Researcher: The target is a WXG100 family type VII secretion target from Nocardia.

Target sequence: MGSRTREGYPIPADKNPFGLSAELIFPYDQAATLVTAAQRVGNTAVRGQVELIRKMLGNPNDVSTVLGAWQTAISELTMSIDGSDDGNGLTTARASVNARWNGSAKDAAVAYLDQLLEMTPAQRTVMKEITDQINNFSALVTQNYATAIVHITKYAAIVAELSGGLLEEIREALTLDGGSIETKILEALGQFMEETGKVIESVITYKNNLAGTMDAIITRAGEIAVPAAIAPDALDTTGWQPRNPTGPGWGSPS

Starting nanobody, numbered sequentially: QVQLVESGGGLVQAGGSLRLSCAASRRTFIGSEMAWFRQAPGKEREFVAKISYSGRYTTYGDSVKGRFTISRDNAEYLVYLQMDSLKPEDTAVYYCAAKRYVLSGGRFSPKNYWGQGTQVTVSS

The two are predicted to dock like this:
Amino acid sequence: MGSRTREGYPIPADKNPFGLSAELIFPYDQAATLVTAAQRVGNTAVRGQVELIRKMLGNPNDVSTVLGAWQTAISELTMSIDGSDDGNGLTTARASVNARWNGSAKDAAVAYLDQLLEMTPAQRTVMKEITDQINNFSALVTQNYATAIVHITKYAAIVAELSGGLLEEIREALTLDGGSIETKILEALGQFMEETGKVIESVITYKNNLAGTMDAIITRAGEIAVPAAIAPDALDTTGWQPRNPTGPGWGSPS
Amino acid sequence: QVQLVESGGGLVQAGGSLRLSCAASRRTFIGSEMAWFRQAPGKEREFVAKISYSGRYTTYGDSVKGRFTISRDNAEYLVYLQMDSLKPEDTAVYYCAAKRYVLSGGRFSPKNYWGQGTQVTVSS
Repeated sequence: MGSRTREGYPIPADKNPFGLSAELIFPYDQAATLVTAAQRVGNTAVRGQVELIRKMLGNPNDVSTVLGAWQTAISELTMSIDGSDDGNGLTTARASVNARWNGSAKDAAVAYLDQLLEMTPAQRTVMKEITDQINNFSALVTQNYATAIVHITKYAAIVAELSGGLLEEIREALTLDGGSIETKILEALGQFMEETGKVIESVITYKNNLAGTMDAIITRAGEIAVPAAIAPDALDTTGWQPRNPTGPGWGSPS
Repeated sequence: QVQLVESGGGLVQAGGSLRLSCAASRRTFIGSEMAWFRQAPGKEREFVAKISYSGRYTTYGDSVKGRFTISRDNAEYLVYLQMDSLKPEDTAVYYCAAKRYVLSGGRFSPKNYWGQGTQVTVSS
């Protein structure tokens, strides 16, 4: 297991447990470089910021499950309207009743089915809006996360160059006026904190606004008119007339 | 992690029956539309059947309609394909599939996931 901590920042054995595309994989090596540099110069804030960024995506598998459930619900509703090879829907039931029967009870049944069918576009719209909001939030979070990990990579490179390699040996031999290596690292880390802080703030602001957006969608869902149950005497089949009176139908002798 | 494991394949005589099973992880199965596909040697993968999450709505490929029945057991995370009146033309590797939303290109979008397949051979 390659999960042992390199001073101050743990690196897991599996760097891509969610199977993300390469540009979204958290840059653990660069994060460790950045946190190590921060510890050496007494900065205690960078580790916490890096951890906030690492956690920003949450669990994409849970989001996948929720989106799948909503899409399944939309599909189930659509099939309950349109029907399938093995199941009738409202549309096929309406067509069958209208084609096979005559009379006021048939007209009432068809009118009731039309009322049910009229509400279904609003239901699907609400479900689609919920699905879209989840995906829009995910897209915003993913975009900000991608920006934040680019900053981790960028500033890890900056502090690595300042801390080591050829420049370290040259700086040891020369005294820089007014600018220690430590001071330049602190400035780079400060810029990192500021830039990623704005990214994190954008996500938090969107998350806070999302509750209001979802409440508006739920309010519209509550306004969808559900037809009253059809009156029992409106379905009284005593007066139904089959379109084919010589075939099987109501009133056949028992 | 998406896992689908097919079983129940084998050799059967024409006119016979066979029942395939697909075991899915809870995460893959919950809220998913499930399907069966098949691939004969030298041919493209062909849709066989799909079933809605509730199990109430099924759709079949034209070549298997009336002979094959798809069903699901949501309590055990299993999908079945009952194959009756088998023909030599049904010989193929049968794949279980699940549609799952995954993060790709910054948004969640649908992607099909496949098992390793189970061989069905129908002798004349």

Modeller: All the structures and binding effects discussed here are predicted by computation rather than measured in a laboratory.

Researcher: What does Y53K do, in the binder's CDR2?

Modeller: The modelled interaction gets weaker, so the starting design remains the running best. Y53 rests against the target's helical T72, and its backbone hydrogen-bonds to the target's E76. With lysine there is no reliable pose to inspect, but a flexible, charged chain may be a poor replacement for the ring's broad packing surface.

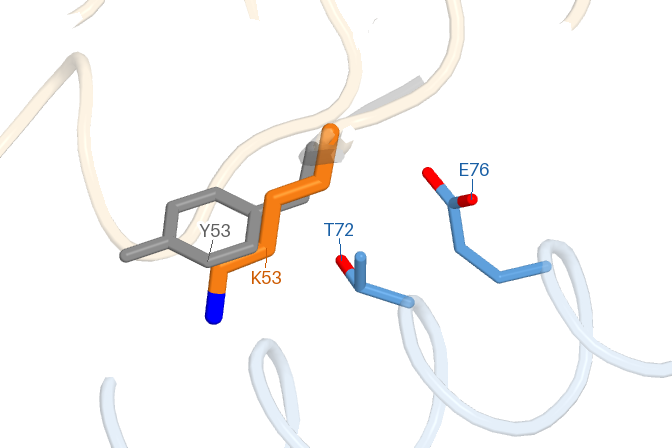
Y53K beside target residues T72 and E76, with the old side chain gray, the new one orange and the target's residues blue. These views use one predicted model apiece and draw its polar contacts as dashes; some don't hold up in repeat predictions, and the text doesn't count them.

Researcher: And R107W, in CDR3?

Modeller: It makes the modelled interaction much weaker and is dropped. The binder's R107 lies against the target's N135 and A139 and hydrogen-bonds to N136. The variant cannot be placed with confidence. A rigid indole probably cannot follow this largely polar helix surface as arginine's long, flexible chain does.

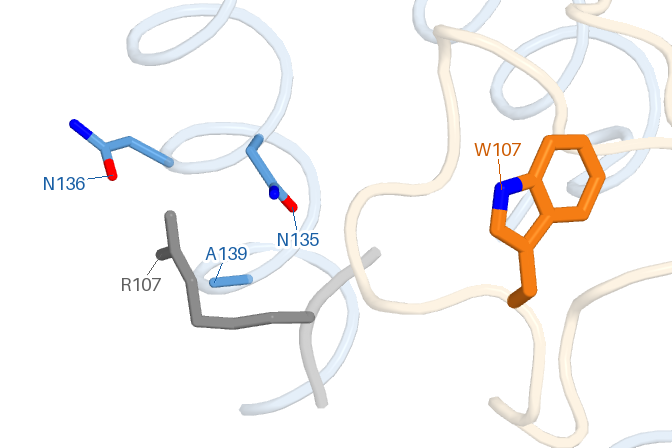
R107W laid onto the earlier design's pose, near target residues N135, N136 and A139.

Researcher: How does G31T fare, in CDR1?

Modeller: The modelled interaction gets stronger, and this variant becomes the running best. Glycine offers only a backbone hydrogen bond to the target's T72. Threonine keeps it and adds packing against the target's T65 and G68, plausibly because a helix face with a glycine leaves room for a small side chain. Elsewhere, the binder's R100 gains a hydrogen bond to the target's S64.

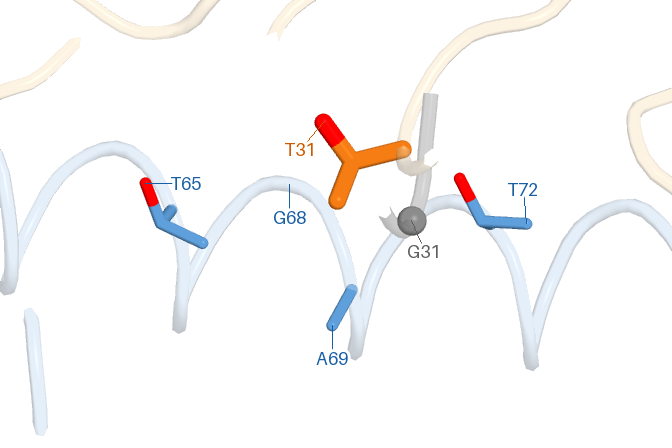
G31T with target residues T65, G68, A69 and T72.

Researcher: What about Y53D+R100Y, spanning CDR2 and CDR3?

Modeller: Together they leave the modelled interaction far weaker, and neither is kept. They remove the ring that packs on the target's T72 and the arginine that bonds to its S64, and no trustworthy pose emerges. Aspartate might also be repelled by the target's nearby E76, but the effects of the two substitutions cannot be separated.

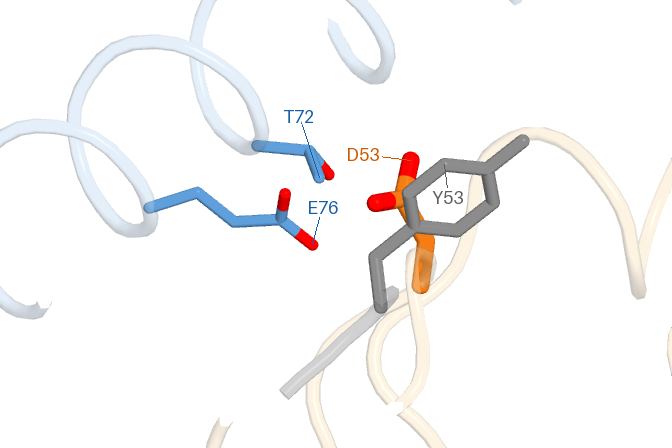
Y53D, from Y53D+R100Y, with target residues T72 and E76.

Researcher: What happens with S32I+L103D, in CDR1 and CDR3?

Modeller: The modelled interaction weakens sharply, so the running best stands. Beforehand, the binder's S32 only grazes the target's T72, and its L103 lightly meets L20, L24 and T142. The variant's placement is uncertain. Putting a carboxylate beside the target's leucines could be costly, though the bulkier isoleucine may contribute too.

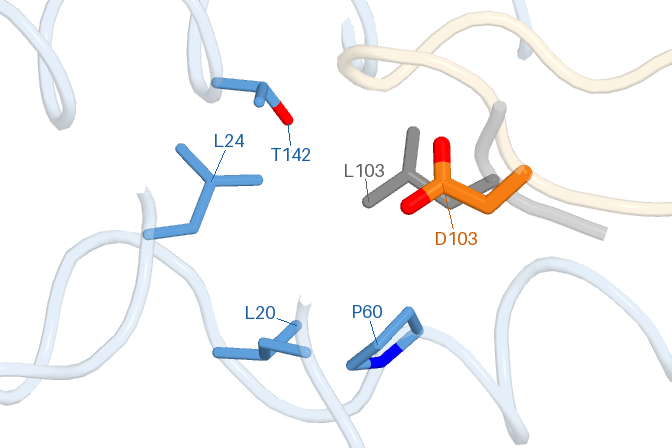
L103D, from S32I+L103D, with target residues L20, L24, P60 and T142.

Researcher: And T31G+Y57S, in CDR1 and CDR2?

Modeller: This pair makes the modelled interaction much weaker and is discarded. It gives up T31's packing on the target's T65 and G68, along with Y57's on M79, S80 and S84, and yields no dependable pose. Since T31G simply restores the starting sequence, which does have a pose, suspicion falls on Y57S. Serine is probably too short to cover that patch.

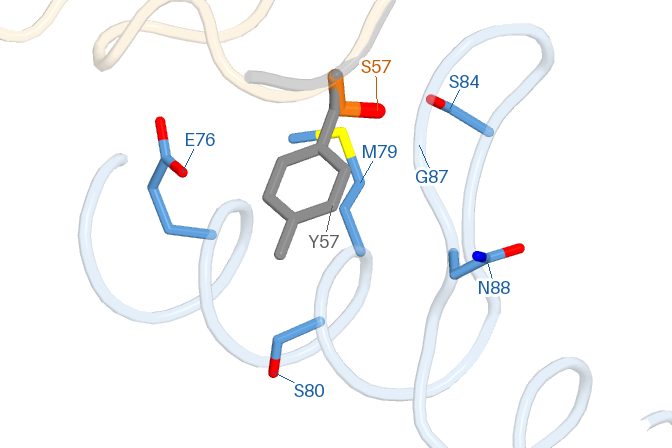
Y57S, from T31G+Y57S, laid onto the earlier design's pose near target residues M79, S80 and S84.

Researcher: What does F108I do, in CDR3?

Modeller: The modelled interaction becomes far weaker, so phenylalanine stays. The binder's F108 packs against the target's P60, V63, S64 and L67 and reaches across to S138, while its backbone hydrogen-bonds to N135. Isoleucine gives no credible pose. It is hydrophobic too, so the difficulty may be its shape, which is shorter and branched close to the backbone.

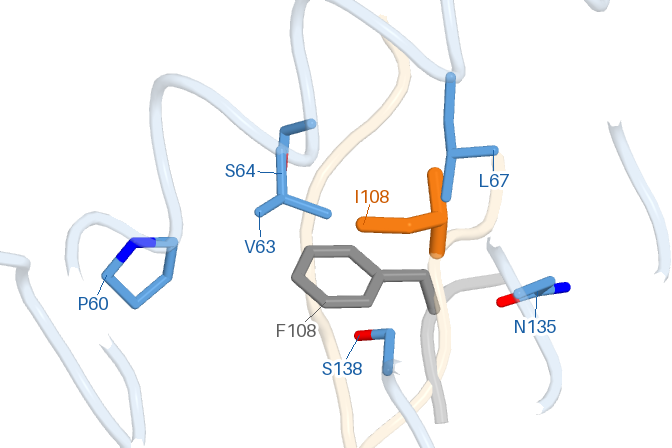
F108I among target residues P60, V63, S64, L67, N135 and S138.

Researcher: How about R27Y+T59Y, in CDR1 and CDR2?

Modeller: With these the modelled interaction gets stronger, and both enter the running best. The binder's T59 only skims the target's S84 and D85, whereas Y59 packs on M79 and S84 and hydrogen-bonds to the backbone of G83. A long ring with a polar tip suits this meeting of helix and loop. Position 27 trades a salt bridge with the target's D62 for a faint contact with T65. That makes T59Y the likelier contributor, although neither substitution is tested alone.

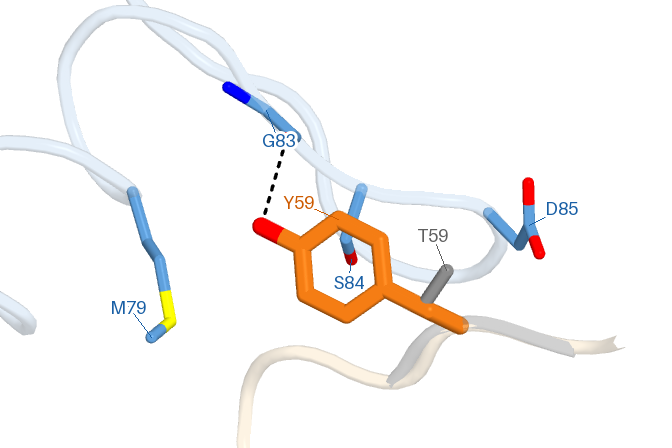
T59Y, from R27Y+T59Y, with target residues M79, G83, S84 and D85.

Researcher: What comes of S32V+R100K, in CDR1 and CDR3?

Modeller: A weaker modelled interaction, and the pair is set aside. Valine brushes the target's T72 just as serine does. Lysine stays in light contact with the target's N61 and S64 but no longer reaches T65, and the binder's T58 loses its packing on the target's D86. These small shifts do not clearly explain the result or single out either substitution.

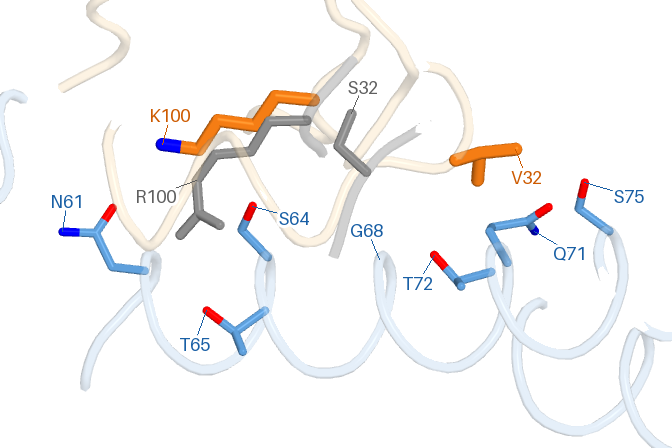
S32V+R100K with target residues including N61, S64, T65 and T72.

Researcher: And S52L, in CDR2?

Modeller: The modelled interaction gets weaker, so serine is retained. The binder's S52 hydrogen-bonds to the target's E76 and packs on M79. Leucine packs on S75, E76 and M79, but cannot make that hydrogen bond. The extra contact apparently fails to compensate for taking a polar partner away from the glutamate.

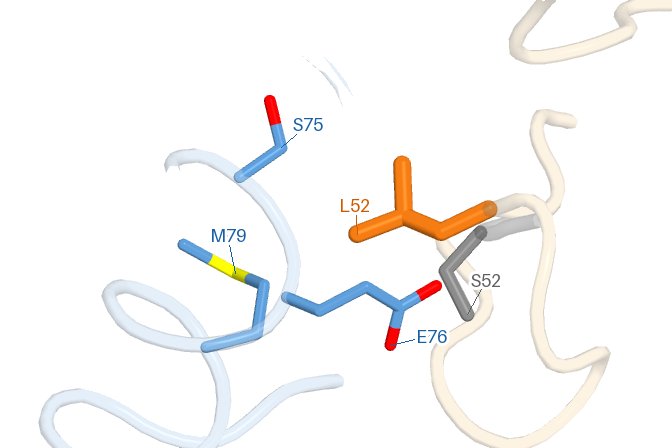
S52L with target residues S75, E76 and M79.

Researcher: What does G106M do, in CDR3?

Modeller: It strengthens the modelled interaction and joins the running best. Glycine makes only glancing contact with the target's S138, A139 and T142. Methionine extends to pack on L24, T142, Q143 and A146, and its flexible, nonpolar chain seems to cover a partly hydrophobic patch that glycine leaves open. Elsewhere, the binder's T31 gains packing on the target's A69, while its Y101 loses a hydrogen bond to Q71.

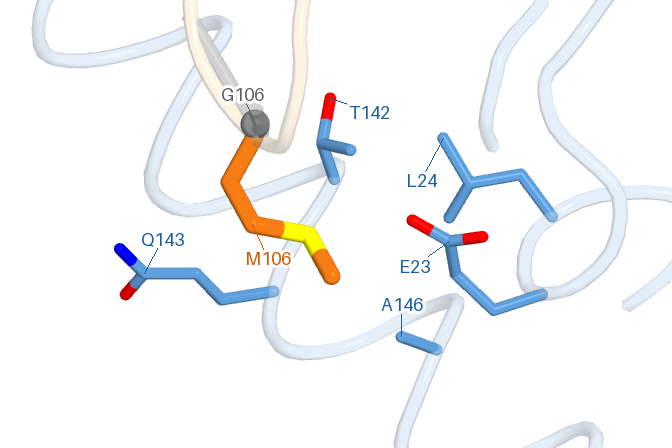
G106M with target residues E23, L24, T142, Q143 and A146.

Researcher: How does T58K fare, in CDR2?

Modeller: The modelled interaction is essentially unchanged, and the running best keeps threonine. Lysine loses the hydrogen bond to the target's D86 but still packs against it, and the backbone hydrogen bonds to S84 and D85 survive. This position seems to work mainly through its backbone. A positive charge beside the acidic loop brings no evident gain.

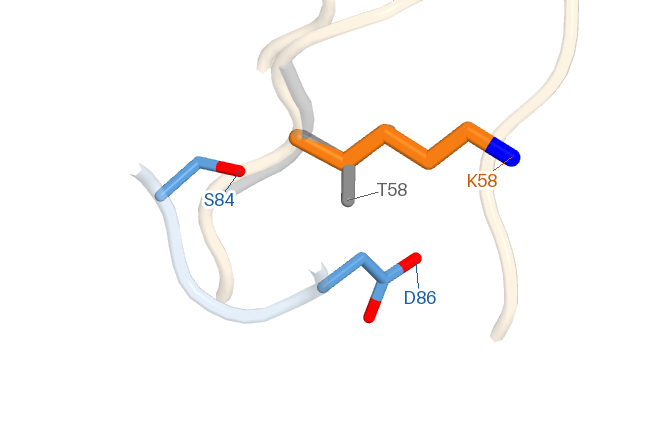
T58K with target residues S84 and D86.

Researcher: What about R107P, in CDR3?

Modeller: Proline leaves the modelled interaction much weaker and is not adopted. No pose is convincing, but proline has no way to reproduce arginine's hydrogen bond to the target's N136 and little reach toward N135 and A139. It also constrains the backbone, which could displace the binder's neighbouring M106 and F108.

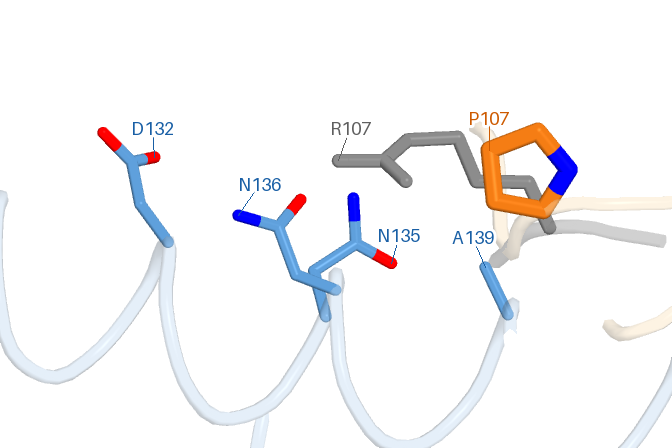
R107P with target residues D132, N135, N136 and A139.

Researcher: And Y57R, in CDR2?

Modeller: The modelled interaction gets far weaker, so tyrosine stays. Arginine still packs on the target's M79 and S80 and adds a hydrogen bond to S80, but it loses S84. The binder's T31 also loses its packing on A69 and its backbone bond to T72, and S52 no longer packs on M79. Taken with the serine variant, this suggests that the ring helps seat both CDR1 and CDR2.

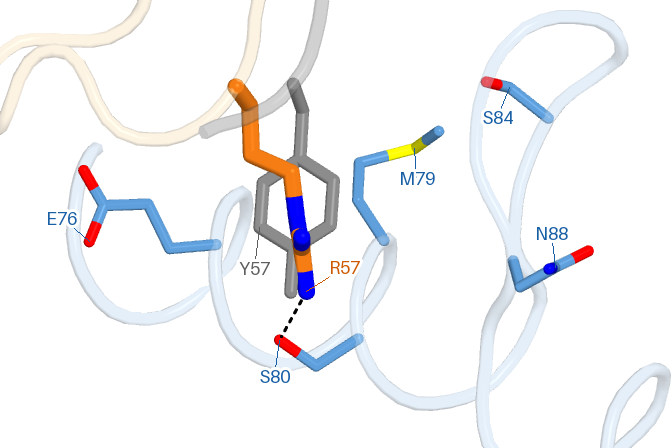
Y57R with target residues including M79, S80 and S84.

Researcher: What happens with T58K+F108Q, in CDR2 and CDR3?

Modeller: The modelled interaction holds about level, and the running best is unchanged. K58 keeps its backbone bond to the target's D85 and its packing on D86, but the bonds to S84 and D86 go. Q108 retains packing on V63, S64 and L67 and the backbone bond to N135. It gives up packing on P60 and S138, while adding hydrogen bonds to S64 and the backbone of P60. The binder's Y101 and L103 gain packing on the target's S64 and P60 respectively, and its R100 loses a bond to N61.

Because T58K alone makes little difference, glutamine appears tolerated at 108 where isoleucine is not. Reach and fit may matter more here than hydrophobicity.

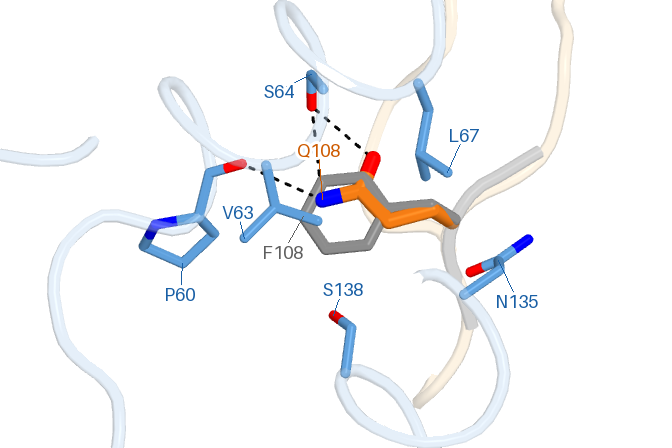
F108Q, from T58K+F108Q, with target residues P60, V63, S64, L67, N135 and S138.

Researcher: What does L103S do, in CDR3?

Modeller: It weakens the modelled interaction greatly and is left out. The binder's L103 packs on the target's L24 and T142, the same patch that M106 touches. With serine, the binder's placement becomes uncertain. A small polar side chain presumably leaves that surface uncovered, a reading that also fits the variant containing L103D.

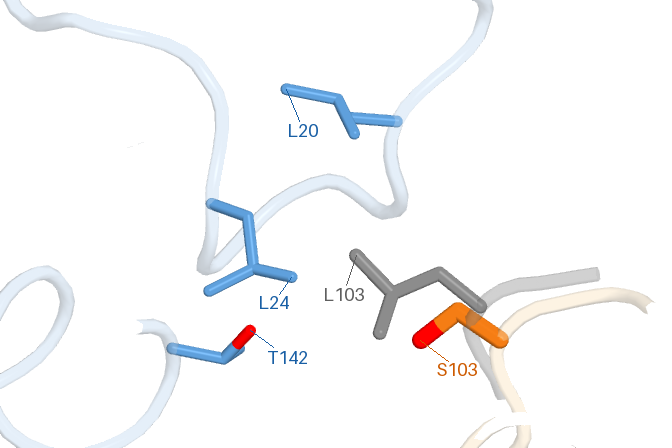
L103S with target residues L20, L24 and T142.

Researcher: And R107V, in CDR3?

Modeller: The modelled interaction gets weaker, so arginine remains. Valine keeps the packing on the target's A139 but loses N135 and the hydrogen bond to N136. New hydrogen bonds from the binder's Q1 and Y101 to the target's N61 and Q71 evidently do not make up the difference. Like tryptophan and proline, valine lacks arginine's combination of flexible reach and a charged tip.

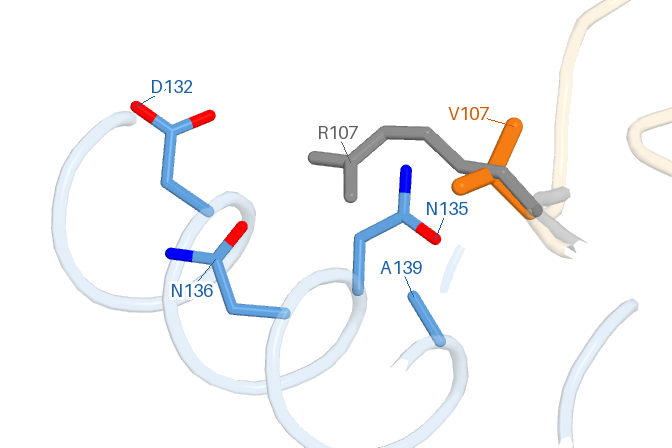
R107V with target residues D132, N135, N136 and A139.

Researcher: Which design comes out best overall?

Modeller: The one carrying R27Y+G31T+T59Y+G106M. Its modelled interaction is far stronger than the starting design's, although the predicted interface is only moderately confident.

Its sequence is: QVQLVESGGGLVQAGGSLRLSCAASRYTFITSEMAWFRQAPGKEREFVAKISYSGRYTYYGDSVKGRFTISRDNAEYLVYLQMDSLKPEDTAVYYCAAKRYVLSGMRFSPKNYWGQGTQVTVSS

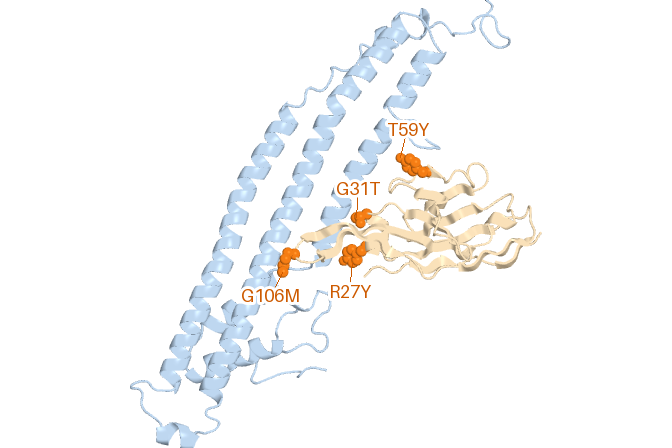
The whole final complex, with the target pale blue, the binder pale orange and the side chains that differ from the start as orange spheres.

Researcher: So what does this target want from a binder?

Modeller: The predictions favor adding packing where small residues leave target surface open, while preserving the existing hydrogen bonds. In CDR1, that means threonine at 31 against the target's T65, G68 and A69. In CDR2, they favor tyrosines at 53 and 57, over T72 and M79, and probably at 59, whose benefit is seen only together with R27Y. The binder's S52 and S54 supply hydrogen bonds to the target's E76. The target's loop around D85 is held by the backbone at 58 and by framework residues Y60 and K65, the latter through a salt bridge.

In CDR3, the predictions favor nonpolar side chains at 103 and 106 against the target's L24 and T142, and arginine at 107 beside N136. Y101 packs on the target's L67 and Q71, and position 108 takes phenylalanine or, apparently, glutamine against V63, S64 and L67.

They argue against replacing the rings at 53 and 57 with charged or small residues, leucine at 52, small polar residues at 103, isoleucine at 108, and tryptophan, proline or valine at 107.